User: The target is an HTH tetR-type domain-containing protein from Bacillales: MSPRVSKEHLKQRRADILEAARQVFIEHGYEHTTMKHVMEAADVSRGGLYQYFSNKEDLFEALLEEGLTEETEDSLEKVESYWSLLMQLLFGEDGSPDTEMDPLAPSKLEFFITGRNDERRRAYGEKRYEMGLRIYDDLIKRGQKSGEFSDRYDSELVARSIITFIDGLALDHAILPDEKVKLKEQSALFVDYLKMALDVSSS

The starting nanobody, numbered sequentially along its chain, is: QVQLQESGGGLVEAGGSLRLSCLGSGLISRFFTMGWFRQAPGKEREFVASISFLGGRINYADSVKGRFTISRDNAKNTVYLQMSSLKPEDTAVYYCAGRRRSGERVWGQGTQVTVSS

Predicted structure:
Amino acid sequence: MSPRVSKEHLKQRRADILEAARQVFIEHGYEHTTMKHVMEAADVSRGGLYQYFSNKEDLFEALLEEGLTEETEDSLEKVESYWSLLMQLLFGEDGSPDTEMDPLAPSKLEFFITGRNDERRRAYGEKRYEMGLRIYDDLIKRGQKSGEFSDRYDSELVARSIITFIDGLALDHAILPDEKVKLKEQSALFVDYLKMALDVSSS
Amino acid sequence: QVQLQESGGGLVEAGGSLRLSCLGSGLISRFFTMGWFRQAPGKEREFVASISFLGGRINYADSVKGRFTISRDNAKNTVYLQMSSLKPEDTAVYYCAGRRRSGERVWGQGTQVTVSS
């Protein structure tokens, strides 16, 4: 008889492996992380790891924030402010730029840059970029149509500048000590740039 | 229809660890932010942790910094709260929350965490 393992127990084991892997990727970066590092950090055997993840790429993709979604299900709900929603999207629930950088961010950048000649990673990177672009663009467009945001600038270009800023901060975080990134100051300044671009009052 | 369901709560000794999971049914990857809140008996619900996926930002309440870690597994439509060095004051019902593109906030039903001294 095969061992009986509940769905909940299997999800717990997978989650434990992913958390250990996350820390390894943060410490070593994508390229220098090996499946052996993950086995050691998660305290699992080779069979225990490969039961869930076939290779490093599969493992890292499971950690990434991006997934394929169906675009047709969202309806406009009651929205107090498109600006507030944009700030929440960028910085989290309270919308304040006074936040921490996800420490995995440099490894995400490394994963896509070093994979620029790999067909799978390029396709995944393009899909991920397009999804993020569409989310920001759609939000900004809605704000322009509602009259909350100026339509002086093309919404897609504003969305692209947001993505560029996020990626630039990930690079800064990869090469500078945390205190020299000036994360909070840079973020606050970028918020001011967005206010000027979208003609949002200071209030 | 997107729903959030928490699991992983329970009774644990002070100093111990728990991992909470928040499973989304439907298109959970359409949330722009997700987070964890908690409510102790007789108190108001309070912020614990949040993650902004496209902005690449994480925030923690001061009371849990260094002890709790929020993370996400997109392939499983699951968000986690890894809790360590638990204290009796961490005893509460823990709620997962997500904010959709529309601005709608979706709450889970909650999972009980009890930390015994």
């Amino acid at each position: 008889m095969s061992p009986r393992v509940s769905k909940e127990h299997l999800k717990q084991r997978r989650a434990d492996i992913l958390e250990a892997a996350r820390q390894v990727f943060i410490e070593h970066g994508y390229e220098h992380t090996t499946m052996k590092h993950v086995m050691e950090a998660a305290d699992v055997s080779r069979g225990g790891l490969y039961q869930y993840f076939s290779n490093k790429e599969d493992l890292f993709e499971a950690l990434l924030e991006e997934g394929l979604t169906e675009e047709t299900e969202d309806s406009l709900e009651k929205v107090e402010s498109y600006w507030s929603l944009l700030m929440q999207l960028l910085f989290g629930e309270d919308g304040s730029p006074d936040t921490e950088m996800d420490p995995l961010a440099p490894s995400k950048l490394e994963f896509f840059i070093t994979g620029r000649n790999d067909e799978r990673r390029r396709a995944y990177g393009e899909k991920r970029y397009e999804m993020g672009l569409r989310i920001y663009d759609d939000l900004i467009k809605r704000g322009q149509k509602s009259g909350e945001f100026s339509d002086r600038y093309d919404s897609e270009l504003v969305a692209r500048s947001i993505i560029t800023f996020i990626d630039g901060l990930a690079l800064d975080h990869a090469i500078l000590p945390d205190e020299k990134v000036k994360l909070k100051e840079q973020s606050a300044l970028f918020v001011d740039y967005l206010k000027m671009a979208l003609d949002v009052s200071s209030s | 229809q997107v729903q959030l369901q928490e699991s992983g709560g329970g009774l644990v000794e002070a100093g111990g660890s728990l991992r909470l999971s928040c499973l989304g049914s439907g298109l959970i990857s359409r949330f722009f932010t997700m987070g964890w809140f908690r409510q102790a008996p007789g108190k108001e619900r309070e912020f614990v942790a949040s993650i902004s996926f496209l902005g690449g930002r994480i925030n923690y309440a001061d009371s849990v910094k260094g002890r709790f870690t929020i993370s996400r597994d997109n392939a499983k439509n699951t968000v986690y709260l890894q809790m360590s060095s638990l204290k009796p004051e961490d005893t509460a019902v823990y709620y997962c929350a997500g904010r959709r593109r529309s601005g709608e906030r979706v709450w889970g039903q909650g999972t009980q965490v009890t930390v015994s001294s």

Reply: Every structure and binding outcome here comes from computation, not measurement.

User: The first variant makes the CDR2 swaps Arg57→Phe and Ile58→Leu. Arg57 lies against the target's Phe91, Thr99 and Leu183 and hydrogen-bonds to Thr99 and Ser187. Ile58 touches target Asp102 and pairs backbones with Glu100. What happens?

Reply: This variant is predicted to bind better and becomes the parent sequence. Phe57 nestles among the target's Leu90, Phe91, Thr99, Met101 and Leu169, while Leu58 keeps the old contacts. Such greasy surroundings probably suit an aromatic ring more than a charge, though neither swap appears alone.

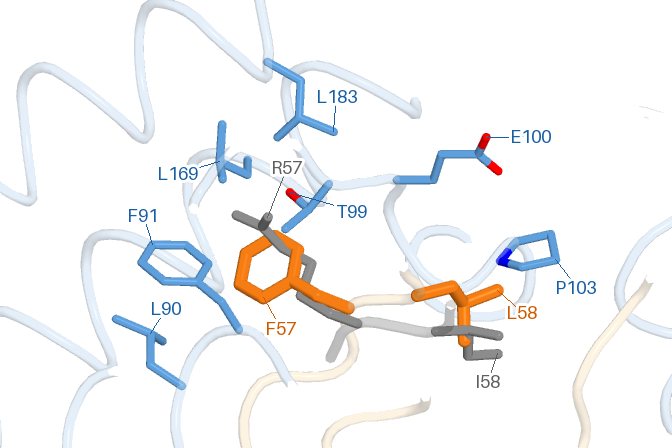
Arg57→Phe and Ile58→Leu near target Leu90, Phe91 and Glu100, with old side chains gray, new ones orange and target residues blue. Only one of the repeated predictions is pictured each time, with dashes for its possible hydrogen bonds; a bond that most other predictions lack is treated as absent in the text.

User: What about Gly55→Leu, Gly56→Ser and, in CDR3, Arg100→Leu? Gly55 grazes the target's Leu89, Leu90, Tyr136 and Ile166, Gly56 pairs backbones with Asp102, and Arg100 brushes Leu85.

Reply: Predicted binding is worse, so the parent sequence stays. Leu55 meets target Leu90, Tyr136 and Ile166, Ser56 adds a hydrogen bond to Lys108, and Leu100 has no lasting contact. The added contacts don't explain the decline.

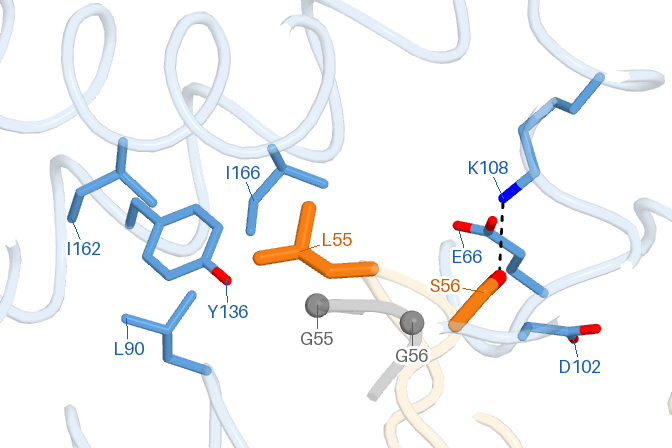
Gly55→Leu and Gly56→Ser beside target Leu90, Asp102, Lys108 and Ile166.

User: And Arg30→Lys in CDR1, with Phe57→Tyr and Arg101→Asn? Arg30 forms a salt bridge with target Glu73, Phe57 occupies its hydrophobic patch, and Arg101 skims Thr69, Glu71, Leu85 and Ile135.

Reply: The variant is predicted to bind far worse and is dropped. No reliable pose emerges. Burying tyrosine's hydroxyl could be costly, but either arginine swap may also contribute.

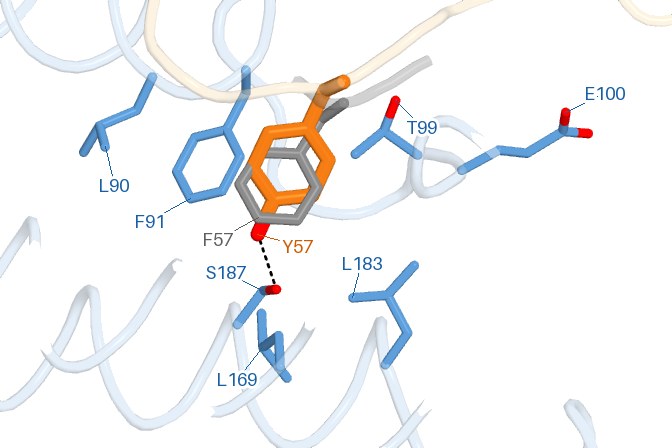
Phe57→Tyr among target Leu90, Phe91, Leu169 and Leu183.

User: How does Phe32→Met fare alone? This CDR1 residue rests on the target's Leu89.

Reply: It is predicted to bind better, and Met32 joins the parent sequence. It still rests on Leu89, so the contacts show no clear cause. A flexible hydrophobic chain may fit this helix surface more comfortably than a rigid ring.

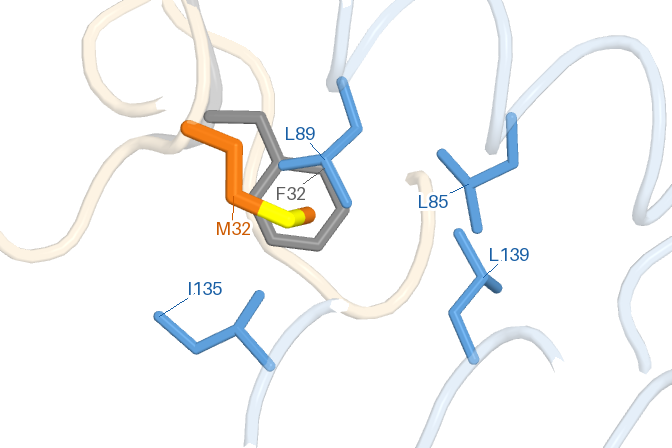
Phe32→Met near target Leu85, Leu89 and Ile135.

User: What follows from Leu54→Arg and Gly56→Arg? Leu54 sits against the target's Leu89, Gly132, Ile135 and Tyr136, and Gly56 has its backbone bond to Asp102.

Reply: Binding is predicted to be far worse, with no trustworthy pose, and both swaps are discarded. Arg54 would likely put a charge between hydrophobic helix faces, and Arg56 may crowd the backbone pairing.

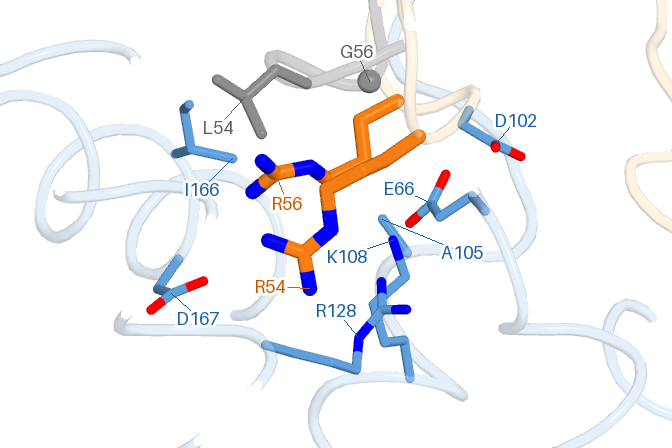
Leu54→Arg and Gly56→Arg, overlaid on the parent's pose, near target Asp102, Arg128 and Ile166.

User: What about Ser52→Gly with Phe57→Met? Ser52 touches target Phe91 and hydrogen-bonds to Leu90's backbone, while Phe57 reaches from Leu90 to Leu169.

Reply: The pair is predicted to bind far worse, leaving the parent sequence unchanged. Gly52 only grazes target Leu89, Met57 retains just Thr99 and Met101, and the binder's Leu54 loses Leu89 and Ile135. CDR2 seems to loosen its hydrophobic grip.

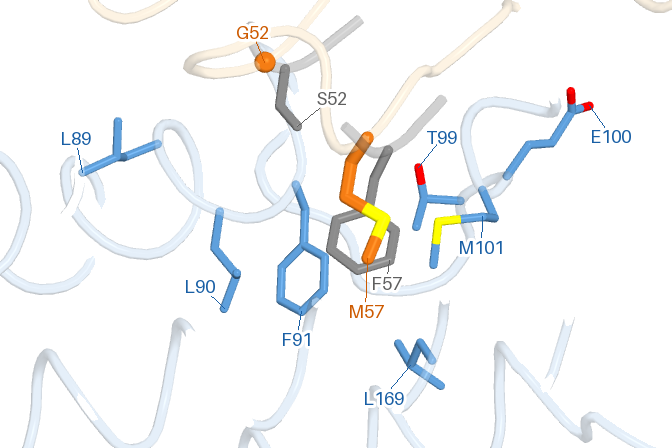
Ser52→Gly and Phe57→Met near target Leu89, Phe91 and Met101.

User: And Ile28→Leu with Gly55→Ser? Ile28 in CDR1 has no consistent target contact, and Gly55 lies loosely beside target Leu89, Leu90, Tyr136 and Ile166.

Reply: Predicted binding is better, and both swaps carry forward. Ser55 fits against target Leu90 and Ile166 and hydrogen-bonds to Leu90's backbone, while the binder's Ser52 shifts its bond to Leu89. Leu28 stays clear of the target, so serine filling a small gap is the likelier cause, though it isn't isolated.

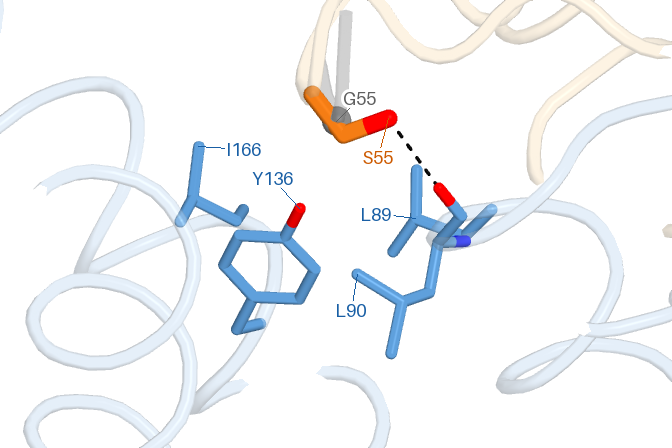
Gly55→Ser beside target Leu90, Tyr136 and Ile166.

User: How about Phe57→Met with Arg105→Thr in CDR3? Phe57 now also touches target Ile166, and Arg105 forms a salt bridge with Glu93.

Reply: This one is predicted to bind far worse and is set aside. Met57 loses target Leu90, Ile166 and Leu169, and Thr105 loses Glu93. Both losses could matter, but methionine again covers less of the patch than the ring.

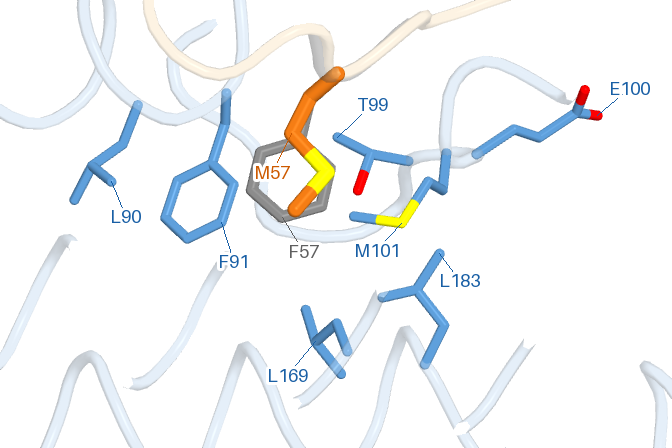
Phe57→Met among target Leu90, Phe91, Met101 and Leu169.

User: What do Ser50→Lys and Ser52→Asp do? These CDR2 serines hydrogen-bond to the target's backbone at Glu93 and Leu89, respectively.

Reply: They are predicted to make binding far worse and aren't kept. The complex has no dependable pose. Larger, charged side chains probably fit poorly so close to the target's main chain.

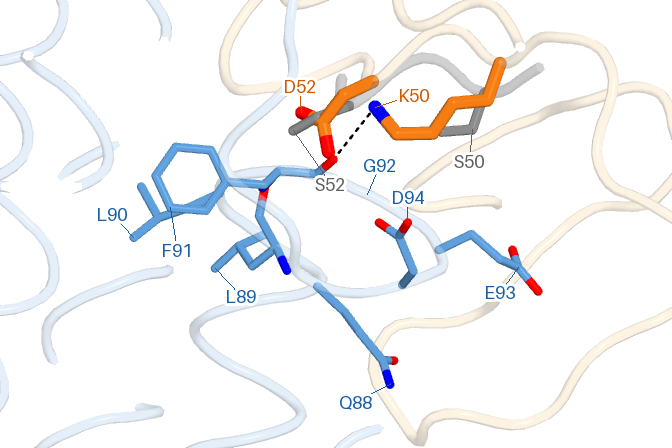
Ser50→Lys and Ser52→Asp near target Leu89, Gly92 and Glu93.

User: And Thr33→Asn with Gly103→Asn? Thr33 in CDR1 touches target Gly92 and hydrogen-bonds to Glu93, while Gly103 in CDR3 brushes Leu85.

Reply: Predicted binding is about the same, so the parent sequence stands. Asn33 touches target Gly92 and Glu93 and bonds to Gln88's backbone, and Asn103 leans on Leu85. Exchanging one hydrogen bond for another may be an even trade.

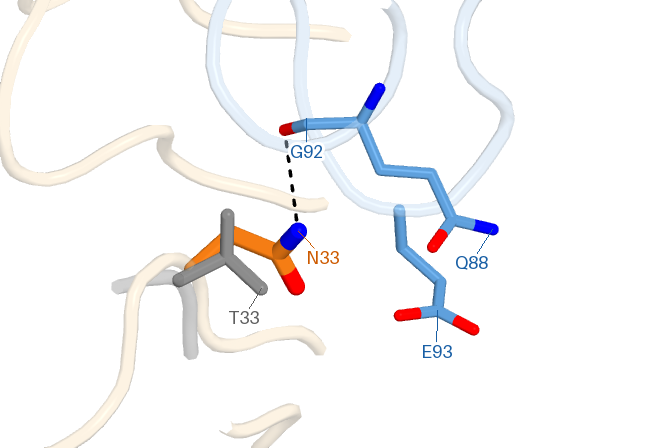
Thr33→Asn beside target Gln88, Gly92 and Glu93.

User: What about Leu54→Trp, Phe57→Ile and Ser102→Lys? Leu54 and Phe57 occupy their hydrophobic sites, and Ser102 in CDR3 skims target Glu73, Glu77, Val79 and Leu85.

Reply: Far worse binding is predicted, and none is retained. Trp54 gains target Met131 but loses Leu89 and Ile135, Ile57 keeps only Phe91 and Thr99, and Lys102 meets Glu77. Shape appears to matter as well as hydrophobicity.

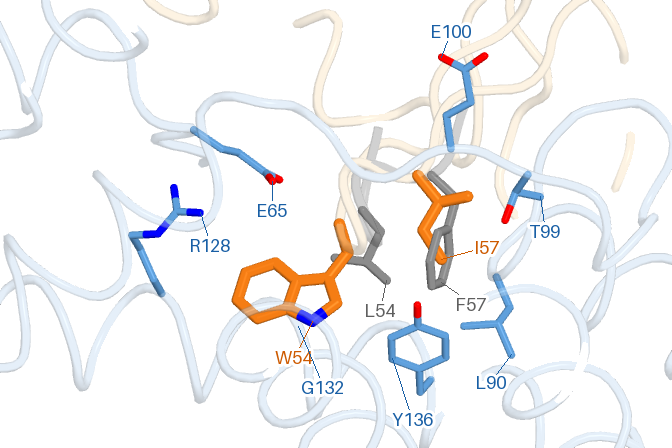
Leu54→Trp and Phe57→Ile near target Leu90, Thr99, Gly132 and Tyr136.

User: How do Leu58→Glu, Arg100→Gln and Ser102→Leu fare? Leu58 touches and pairs backbones with target Glu100, Arg100 forms a salt bridge with Glu71, and Ser102 lies lightly against Glu73 and Glu77.

Reply: The variant is predicted to bind far worse and is dropped. No convincing pose forms. Glu58 may repel target Glu100, while the other swaps remove a positive charge and add a greasy group beside an acidic loop.

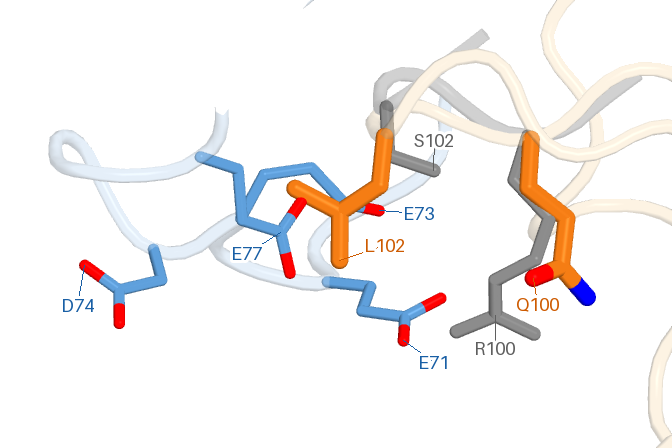
Ser102→Leu and Arg100→Gln, overlaid on the parent's pose, near target Glu71, Glu73, Asp74 and Glu77.

User: And Thr33→Ser, Ser52→Ala and Arg105→Gln? Thr33 hydrogen-bonds to target Glu93, Ser52 bonds to Leu89's backbone, and Arg105 has its salt bridge with Glu93.

Reply: Together they are predicted to bind better and form the new parent sequence. Ser33 and Gln105 hydrogen-bond to target Glu93, Ala52 rests on Phe91, and the binder's Arg100 switches from Glu71 to Asp74. The credit can't be divided, but neither Ser52's hydroxyl nor Arg105's charge appears essential.

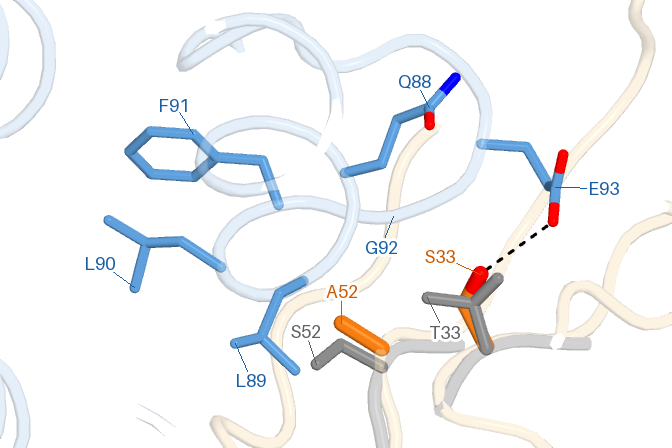
Ser52→Ala and Thr33→Ser near target Phe91, Gly92 and Glu93.

User: What about Ser55→Tyr with Leu58→Ile? Ser55 touches target Leu90 and Ile166 and bonds to Leu90's backbone, and Leu58 lies along Glu100.

Reply: Predicted binding is far worse, so the parent sequence holds. Tyr55 touches target Tyr136 and Ile166 but loses Leu90 and its hydrogen bond, suggesting the ring is too large. Ile58 bonds to Thr99 and Glu100 through its backbone but no longer nestles against Glu100.

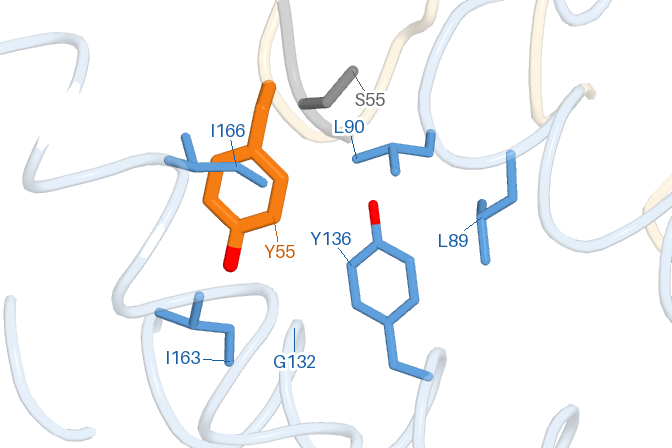
Ser55→Tyr near target Leu90, Tyr136 and Ile166.

User: And Ser33→Thr with Leu58→Ile? Ser33 hydrogen-bonds to target Glu93, and Leu58 both touches Glu100 and pairs with its backbone.

Reply: These reversions are predicted to bind worse and aren't adopted. Both hydrogen bonds survive, but Ile58 loses its snug contact with target Glu100, Phe57 loses Ile166, and framework Lys76 loses its salt bridges to Asp16 and Glu19. Branching near the backbone may nudge the binder's seating.

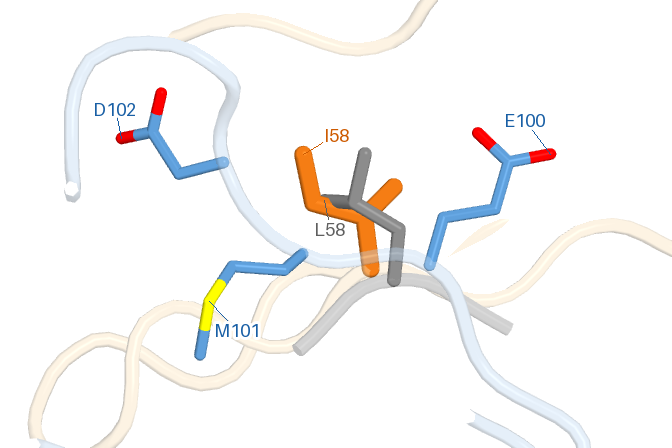
Leu58→Ile beside target Glu100, Met101 and Asp102.

User: What do Ser55→Val and Arg100→Asp do? Ser55 bonds to target Leu90's backbone, and Arg100 forms a salt bridge with Asp74.

Reply: The prediction is far worse binding, and both are discarded. Val55 still touches target Leu90 and Ile166 but cannot make serine's hydrogen bond. Asp100 loses the bridge and only grazes Leu85, plausibly repelled by the acidic loop.

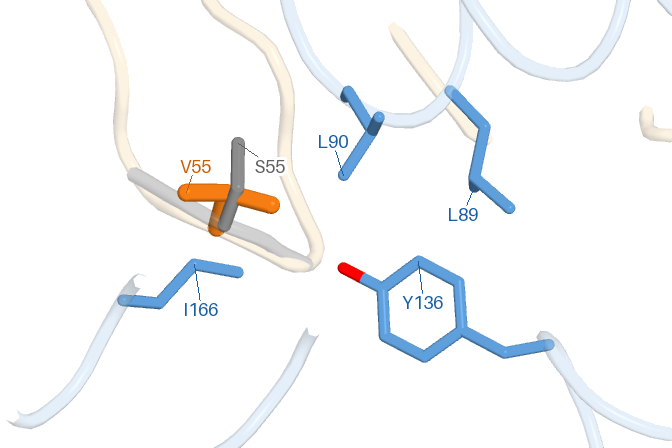
Ser55→Val near target Leu90, Tyr136 and Ile166.

User: How about Ser29→Asp, Met34→Pro and Gly56→Asp? In CDR1, Ser29 brushes target Thr69 and Met34 brushes Glu93, while Gly56 pairs backbones with Asp102.

Reply: This variant is predicted to bind far worse and isn't carried forward. Asp29 remains peripheral, and Pro34 loses contact. Asp56 keeps the backbone bond and bridges to target Lys108, but sits against the like-charged Asp102. That repulsion may hurt, as may proline distorting the nanobody's fold.

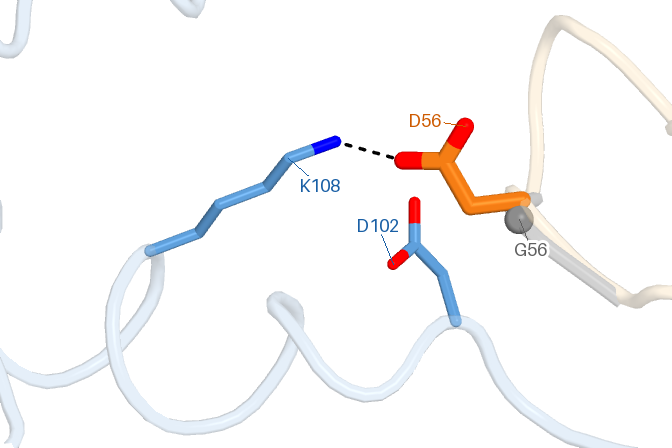
Gly56→Asp beside target Asp102 and Lys108.

User: And Arg99→Tyr with Arg100→Lys in CDR3? Arg99 hydrogen-bonds to target Gln88 and forms a salt bridge with Glu93, and Arg100 bridges to Asp74.

Reply: The pair is predicted to bind far worse, and the parent sequence remains. Tyr99 hydrogen-bonds to target Glu93 without the charge pairing, Lys100 moves to Glu73, and the binder's Ser33 loses its bond to Glu93. Arg99 may organize this polar cluster, though its swap isn't isolated.

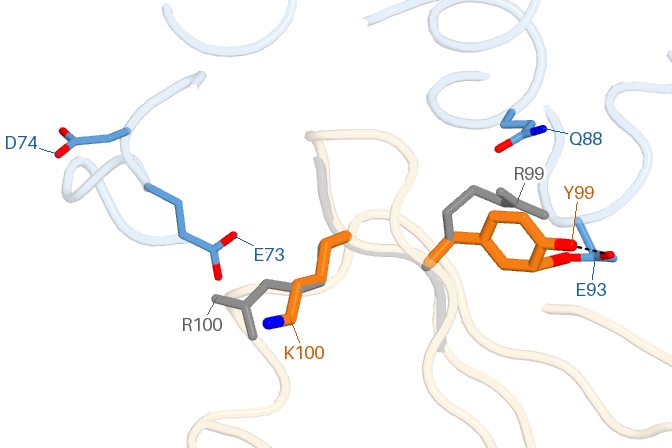
Arg99→Tyr and Arg100→Lys near target Glu73, Asp74, Gln88 and Glu93.

User: Which design comes out best overall?

Reply: It carries Ile28→Leu, Phe32→Met, Thr33→Ser, Ser52→Ala, Gly55→Ser, Arg57→Phe, Ile58→Leu and Arg105→Gln, and is predicted to bind far better than the start, with a confidently modelled interface. Its sequence is: QVQLQESGGGLVEAGGSLRLSCLGSGLLSRFMSMGWFRQAPGKEREFVASIAFLSGFLNYADSVKGRFTISRDNAKNTVYLQMSSLKPEDTAVYYCAGRRRSGEQVWGQGTQVTVSS

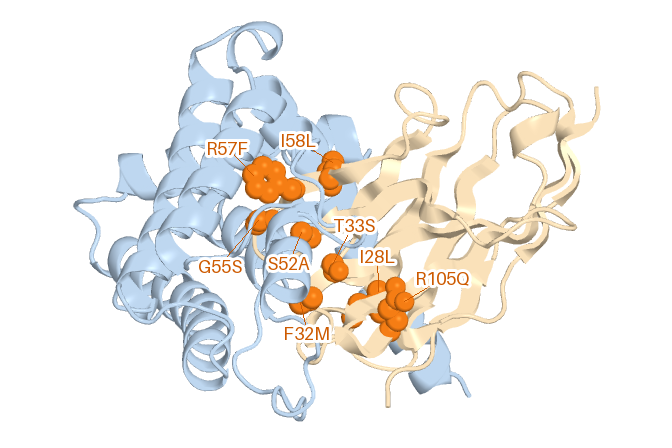
The final complex, with the target pale blue, the binder pale orange and side chains that differ from the start as orange spheres.

User: What does this target want from a binder?

Reply: The predictions favor a closely fitted CDR2. Binder Phe57 covers the target patch around Leu90, Phe91, Met101, Ile166 and Leu169, and Leu54 fits against Leu89, Ile135 and Tyr136, with CDR1's Met32 also on Leu89. Small side chains suit the neighboring binder positions: Ser50, Ala52 and Ser55, whose hydroxyl can reach target Leu90's backbone. Binder Gly56 and Leu58 pair with the target's backbone at Asp102 and Glu100.

Around this core, the predictions favor polar partners for target Glu93, namely binder Ser33, Arg99 and Gln105, and an arginine at binder position 100 facing the acidic loop around Asp74.

They disfavor charges at binder positions 50, 52, 54 and 56, bulky or purely hydrophobic side chains at 55, replacing Phe57, and acidic residues facing the target's acidic loops. Most of these swaps come in combinations, so the overall pattern is firmer than the verdict on any single residue.